Client: The target is nogalonic acid methyl ester cyclase / aklanonic acid methyl ester cyclase, from the Terrabacteria group.

Target sequence: MAAEQNKQVFRRVIEEGFDKGNLDALDGCFSPTYTEHQFDLPSTLEEFKGSIRYLRDTFAPFSLTIEDMITDGDKVWARMTGRGTHSKEFMGRPPTGKSFAITVIDICRFEQGKIVEHWGVPDRFHQLAQLGLLPKPPQ

Starting minibinder: KSPIEKAIELLEAFDAEFGEKLSPKNKEYLKKLKEKGERVRKKIEANPENSMLGVSFLGQVILDTIEILYDEMAQ

The two are predicted to dock like this:
Amino acid sequence: MAAEQNKQVFRRVIEEGFDKGNLDALDGCFSPTYTEHQFDLPSTLEEFKGSIRYLRDTFAPFSLTIEDMITDGDKVWARMTGRGTHSKEFMGRPPTGKSFAITVIDICRFEQGKIVEHWGVPDRFHQLAQLGLLPKPPQ
Amino acid sequence: KSPIEKAIELLEAFDAEFGEKLSPKNKEYLKKLKEKGERVRKKIEANPENSMLGVSFLGQVILDTIEILYDEMAQ
């Protein structure tokens, strides 16, 4: 019951929030004081919603698909595929028009059906490689 | 720490380690990068909805500092 409810909350964040852009669907999914562990994300819910808007706008079209999902105790672990087309400035670089498909690993810890901790690991190195944005060593 | 704070911290650490050793061209680029960091910080302070500019700038700092070092190696 709790494990299935936690998976449903996680799925709502990914599918409604990230994949469809329905950010209001995230209301009630997070503890107001949840802890963000992802290096390049801000640490409030409103800023988290802002990061979804940013990703969807910068990489239009954008998608995030759950490939595998498991529970272990109070945590949900997911392997996902993120896709997008580089259509606006990203990391100080002008749009390339190139597309990416990368693995994203997300982990959320839950208390009382709400996310209280989040770990996210997008394969940023592979994303940068696919977009042609990795620095080139000198010859 | 927020992404903008992490970016500024990374730039200060990079400057402390390498700044004196850089070519004049890259010293000037690093100066402009630090100035951009302050502009981004101010935009976020003025309107927190701009917080994602900090995320983008953190990525820029990581890529730019690598490119600076590569350019120095090519000298």

Consultant: Every structure and effect discussed here is a computed prediction, not a measurement.

Client: The first mutant puts glutamate in place of binder Lys6 and prolines in place of Met52 and Ser56. Lys6 hydrogen-bonds to target Phe39, Met52 touches target Pro42, Gly50, Ser51 and Tyr54, and Ser56 hydrogen-bonds to target Tyr54 and the Met91 backbone. How does binding change?

Consultant: Predicted binding erodes severely, and the binder cannot be placed reliably. Two prolines probably disrupt its third helix, though no single mutation can be blamed.

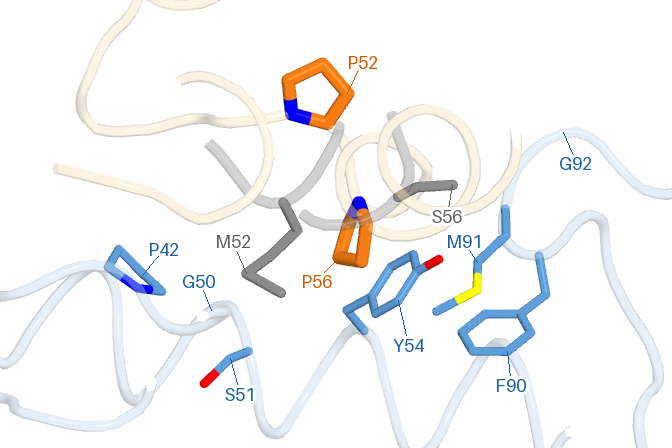
Prolines in place of Met52 and Ser56, overlaid on the earlier pose near target Tyr54 and Met91, with old side chains gray, new ones orange and target residues blue. Here and below, any dashes link polar atoms that lie close in one sampled model; the discussion ignores those that don't recur across predictions.

Client: Should I expect tryptophan in place of Ser56, that hydrogen-bonding serine, to leave binding intact?

Consultant: Expect a large change for the worse. Tryptophan lies against target Tyr54, Phe90 and Met91 but makes neither hydrogen bond, suggesting that bulk cannot replace those polar links.

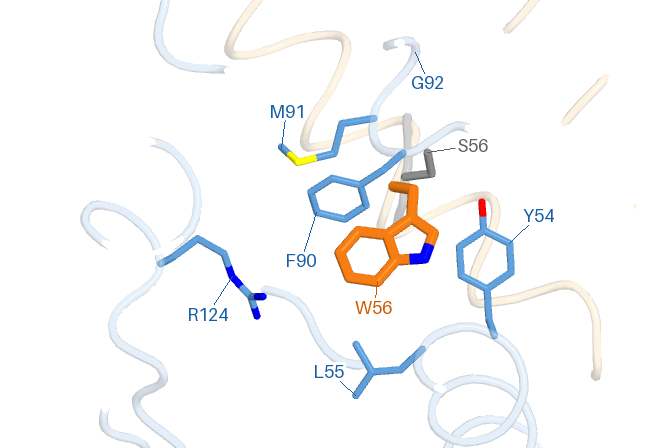
Tryptophan in place of Ser56, beside target Tyr54, Phe90 and Met91.

Client: Next come tyrosine in place of binder Ser51, isoleucine in place of Gly59 and methionine in place of Ala74. The originals touch target Glu47, Met91 (faintly) and Pro138, respectively. Is this mutant stickier?

Consultant: No, it is predicted to be less sticky. Tyr51 hydrogen-bonds to the target's Leu41 backbone, while Ile59 and Met74 meet target Met91 and Pro138. However, binder Ser56 loses its bond to target Tyr54, and contacts with target Gly92 and Arg93 thin out. Together, the larger residues may shift the helix.

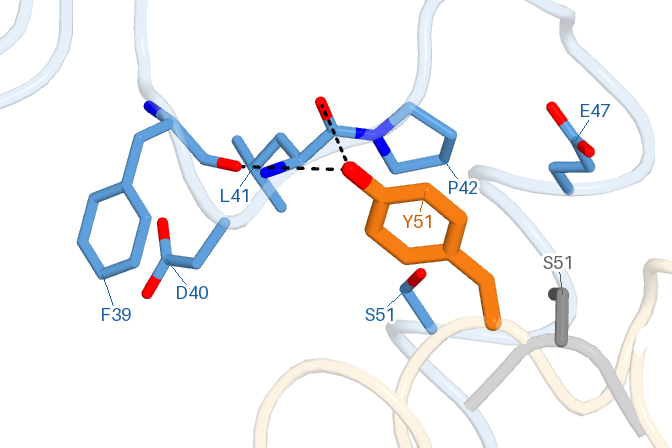
Tyrosine in place of binder Ser51, near target Leu41, Pro42 and Glu47.

Client: Binder Gln60 rests on target Met91 and Gly92. Does valine in its place weaken or strengthen the grip?

Consultant: It weakens the modelled grip. Valine reaches only Met91, and binder Ser56 loses both hydrogen bonds. A short, branched residue may seat this target loop poorly.

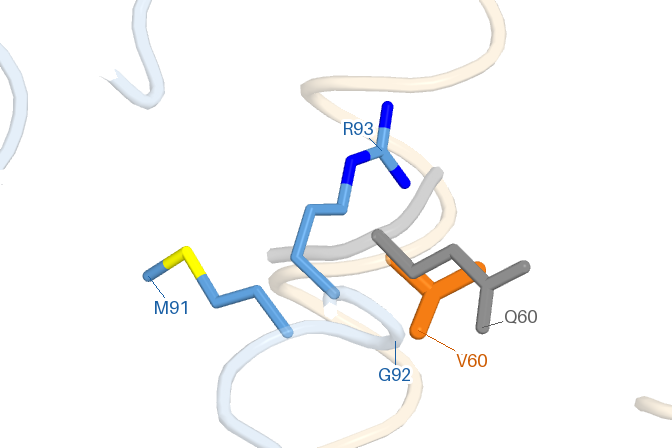
Valine in place of Gln60, facing target Met91, Gly92 and Arg93.

Client: Take histidine in place of Tyr29, tyrosine in place of Val55 and valine in place of Leu58. Tyr29 has no lasting target contact, Val55 touches target Asp40, and Leu58 touches target Phe39 and Asp40. Favourable or unfavourable?

Consultant: Favourable in the prediction, so this becomes the running best. Tyr55 spans target Phe39, Asp40 and Met91, Val58 keeps Phe39, and His29, in the second helix, still has no steady partner. This comparison cannot separate their contributions.

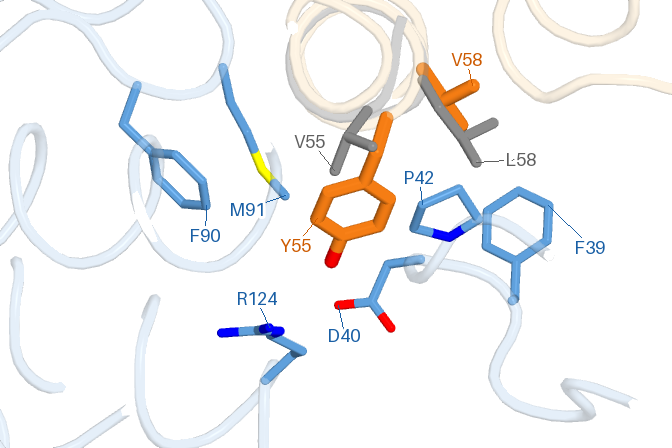
Tyrosine in place of Val55 and valine in place of Leu58, near target Phe39, Asp40 and Met91.

Client: Binder Leu63 sits among target Met91, Arg93 and Pro135. True or false: with phenylalanine in its place, the mutant binds less tightly than the running best.

Consultant: True, predicted binding is far weaker. The ring keeps Met91 and Pro135 and reaches target Leu128 and Leu134, but leaves Arg93. Shape probably matters more here than added hydrophobic surface.

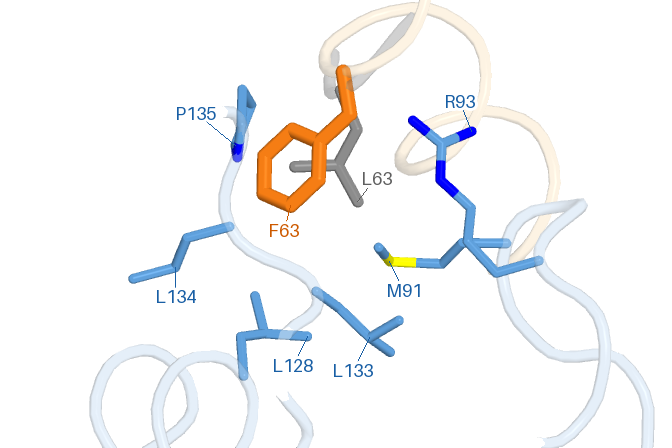
Phenylalanine in place of Leu63, among target Met91, Arg93, Leu128 and Pro135.

Client: What does isoleucine in place of Gln60, against target Met91 and Gly92, do to binding?

Consultant: It sharply erodes computed binding. Both contacts persist, but binder Lys36 loses the salt bridge it makes with target Glu89 in the running best. As with valine, a branched, nonpolar residue may suit this loop less than flexible, polar glutamine.

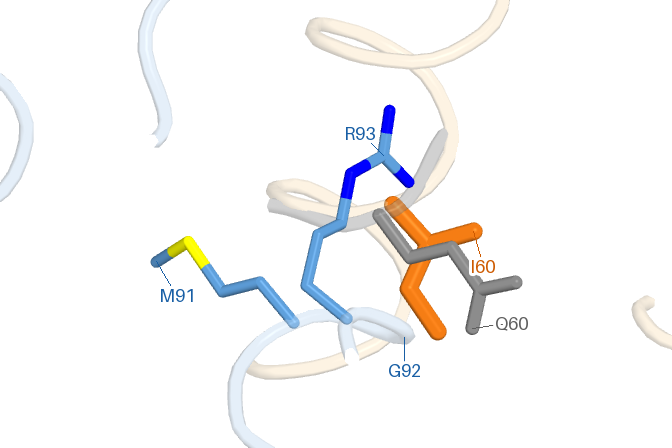
Isoleucine in place of Gln60, beside target Met91, Gly92 and Arg93.

Client: Would arginine in place of Gln60, at that same loop, leave binding intact or change it?

Consultant: Change it, much for the worse by prediction. Arginine keeps both contacts but brings positive charge close to target Arg93, and the bridge to target Glu89 again disappears. Repulsion is a plausible cause, so polarity alone seems insufficient.

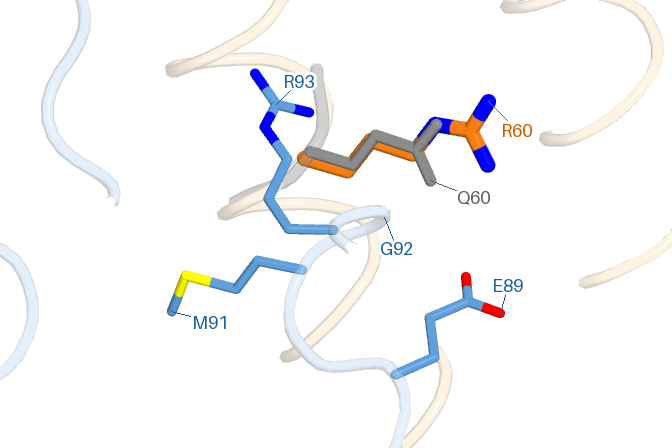
Arginine in place of Gln60, near target Glu89, Met91 and Arg93.

Client: Is tryptophan in place of Leu63, which touches target Met91, Arg93 and Pro135, likely to make the binder stickier?

Consultant: No, it is expected to be far less sticky. It reaches target Leu128 and hydrogen-bonds to the Leu133 backbone, yet gives up Arg93, while binder Glu67 leaves target Pro135. Like phenylalanine, it seems too bulky to preserve the surrounding fit.

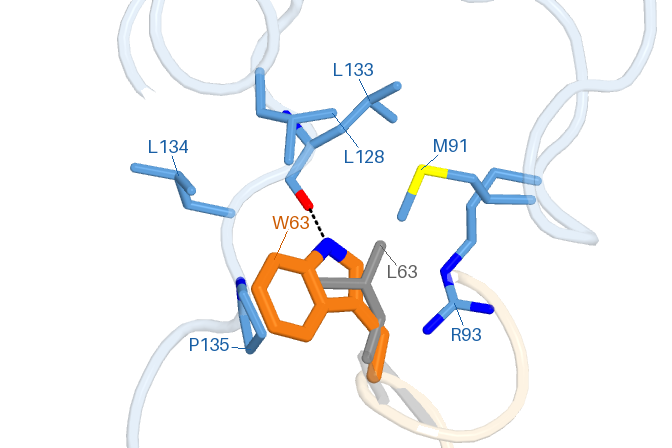
Tryptophan in place of Leu63, among target Met91, Leu128, Leu133 and Pro135.

Client: Glu49, in a binder loop, forms a salt bridge with target Arg53. Does tyrosine in its place strengthen or weaken the grip?

Consultant: Neither, the modelled grip is essentially unchanged, and Glu49 stays. Tyrosine hydrogen-bonds to target Glu46 and lies along Lys49, Gly50 and Arg53 of the target, perhaps offsetting the lost bridge.

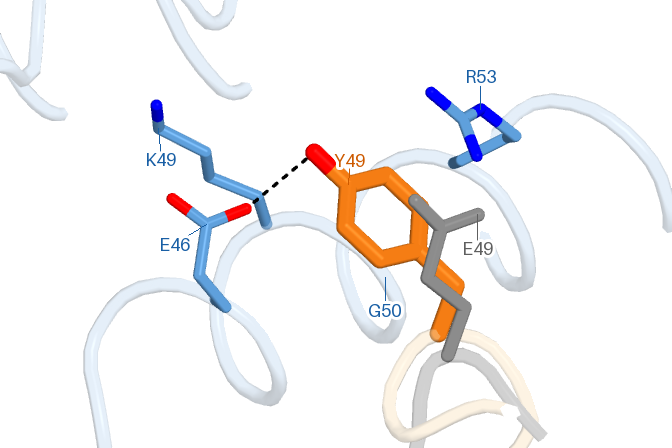
Tyrosine in place of Glu49, alongside target Glu46, Lys49 and Arg53.

Client: Binder Ile66 leans on target Pro135. Is proline in its place favourable or unfavourable?

Consultant: Unfavourable for predicted binding. The contact survives, but proline lacks the backbone hydrogen that a helix needs, so it probably strains the third helix.

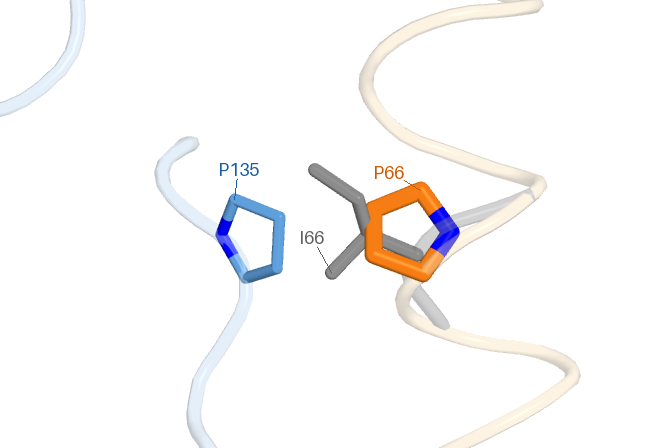
Proline in place of Ile66, next to target Pro135.

Client: Consider valine in place of Leu53, methionine in place of Gly59 and isoleucine in place of Gln60. Leu53 grazes target Tyr54, Gly59 grazes target Met91, and Gln60 contacts Met91 and Gly92. True or false: this mutant binds less tightly.

Consultant: True, far less tightly as computed, with no dependable arrangement from which to read contacts. Isoleucine at 60 is already damaging alone, so the roles of the other two are unclear.

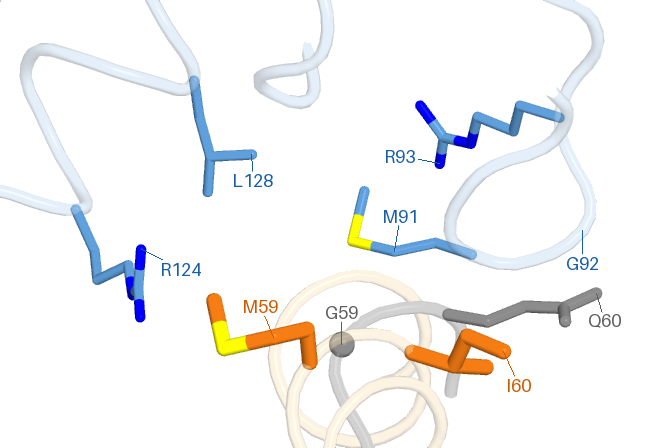
Isoleucine in place of Gln60 and methionine in place of Gly59, with target Met91, Gly92 and Arg93.

Client: In the running best, binder Lys6 has no stable target contact. How does phenylalanine in its place change binding?

Consultant: It leaves predicted binding about as is, and Lys6 stays. The ring finds no steady partner either, which may explain the indifference, although binder Met73 slips off target Pro138.

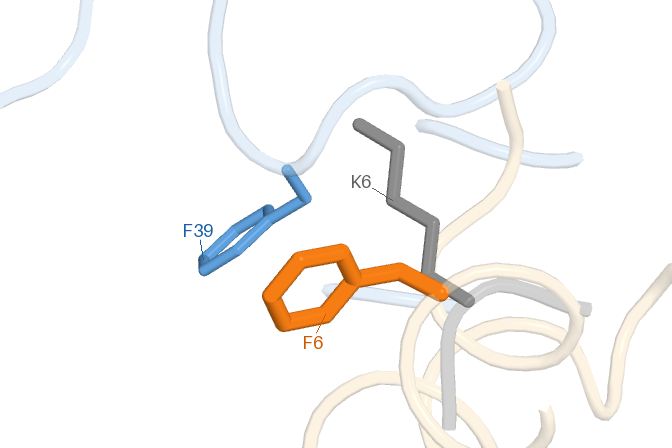
Phenylalanine in place of Lys6, with target Phe39.

Client: Binder Tyr55 touches target Phe39, Asp40 and Met91. Should I expect valine in its place to change binding?

Consultant: Yes, expect a change for the better, giving a new running best. The restored valine contacts target Phe39 and Leu41, and binder Glu49 gains target Glu46. A compact hydrophobic residue seems to fit better. The earlier gain therefore appears to come from His29, Val58 or both, which are retained.

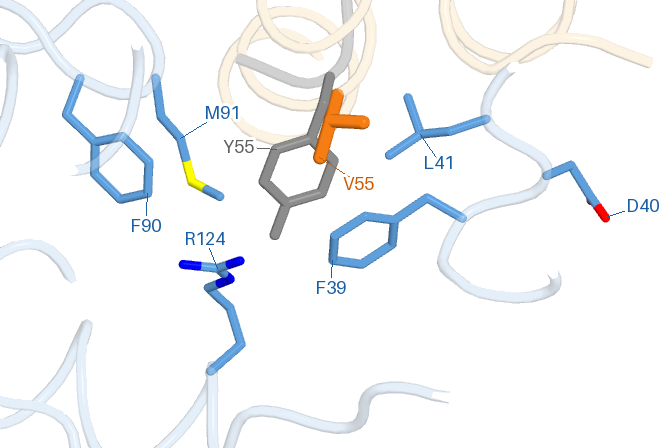
Valine in place of Tyr55, near target Phe39, Asp40 and Leu41.

Client: Now take arginine in place of Lys1, threonine in place of binder Ser51 and valine in place of Ala74. Lys1 brushes target Asp40, Ser51 touches target Pro42 and Glu47, and Ala74 skims target Pro138. Likely stickier?

Consultant: No, less sticky by prediction. Arg1 has no steady partner, Thr51 keeps only Pro42, and Val74 settles on Pro138. The running best's salt bridge from binder Lys6 to target Asp40 is among the losses and may matter, but this mutant cannot show which mutation is responsible.

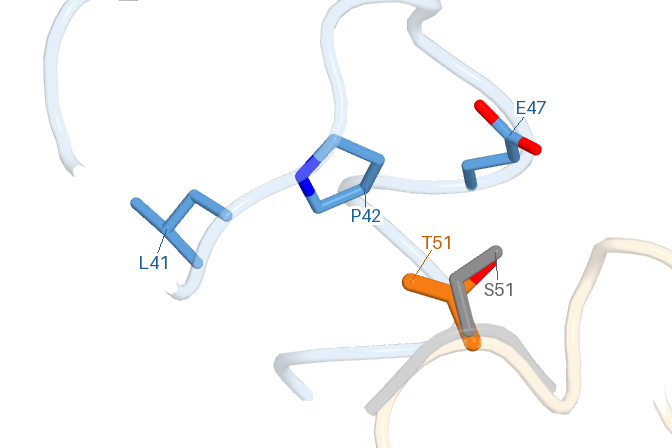
Threonine in place of binder Ser51, beside target Leu41, Pro42 and Glu47.

Client: On its own, does arginine in place of Lys1, which just reaches target Asp40, weaken or strengthen the grip?

Consultant: It weakens the computed grip. Arginine holds nothing steadily, and the Lys6 bridge goes again, although binder Val55 and Val58 gain contact with target Asp40 and Phe39. The effect looks indirect, as arginine's own contacts do not explain it.

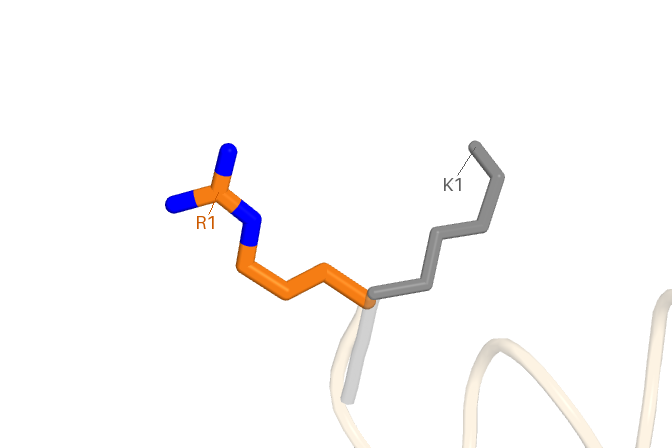
Arginine in place of Lys1, with no target residue near enough to draw.

Client: Binder Met52 now lies against target Ser51 and Tyr54. Is leucine in its place favourable or unfavourable?

Consultant: Unfavourable, as modelled. Leucine keeps both and adds target Phe39, Leu41 and Leu55, so the contacts do not explain the decline. Perhaps flexible, unbranched methionine fits with less strain.

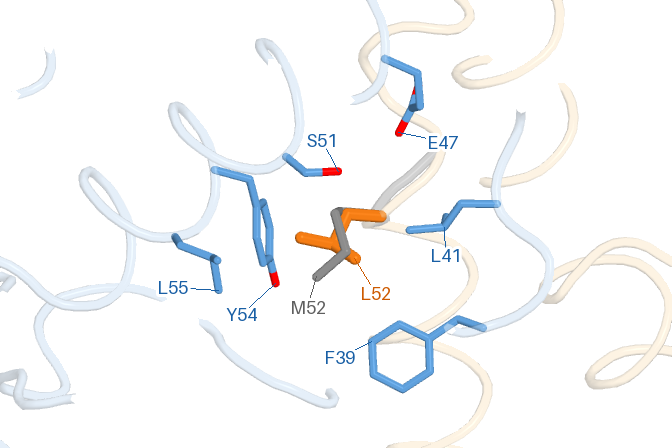
Leucine in place of Met52, among target Phe39, Leu41, Ser51 and Tyr54.

Client: Binder Ser56 hydrogen-bonds to target Tyr54 and the Met91 backbone. True or false: aspartate in its place loosens binding.

Consultant: False, it is predicted to bind more tightly and becomes the running best. Aspartate keeps both bonds and also nestles against both residues, while binder Met52 gains target Leu41. Its carboxylate probably accepts hydrogen bonds well and fills the space without tryptophan's bulk.

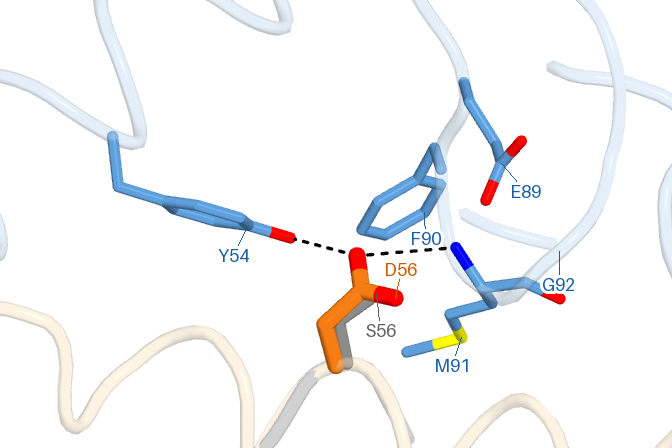
Aspartate in place of Ser56, beside target Tyr54, Phe90 and Met91.

Client: Which design is best overall?

Consultant: The one with histidine in place of Tyr29, aspartate in place of Ser56 and valine in place of Leu58. Its interface is confidently modelled, and its predicted binding is far better than the starting design's.

Final sequence: KSPIEKAIELLEAFDAEFGEKLSPKNKEHLKKLKEKGERVRKKIEANPENSMLGVDFVGQVILDTIEILYDEMAQ

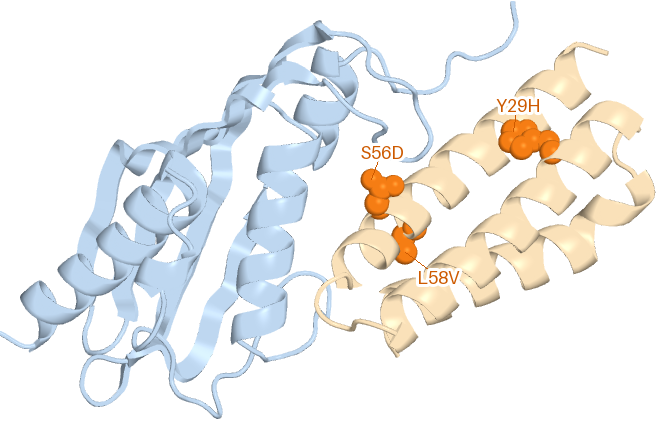
The final complex, with the target pale blue, the binder pale orange and side chains that differ from the start as orange spheres.

Client: What does this target want from a binder?

Consultant: The predictions favor an unbroken third helix carrying most of the interface. They prefer flexible methionine at 52 and compact valine at 55 against target Phe39 and Leu41, and a small hydrogen-bond acceptor, aspartate, at 56 for target Tyr54 and Met91. Neutral, polar glutamine at 60 and aliphatic leucine at 63 suit the target loop from Met91 to Arg93.

Further along, binder Ile66, Tyr70 and Met73 cover the target's stretch from Pro135 to Pro138. Salt bridges join binder Lys6, Lys36 and Glu49 to target Asp40, Glu89 and Arg53, and binder Asp64 and Glu67 to target Arg93, though most of these residues are not individually tested.

The predictions argue against prolines in the third helix, aromatic residues at 55, 56 or 63, branched or positive residues at 60, leucine at 52 and arginine at 1. They generally favor preserving hydrogen bonds and fit over simply adding contacts.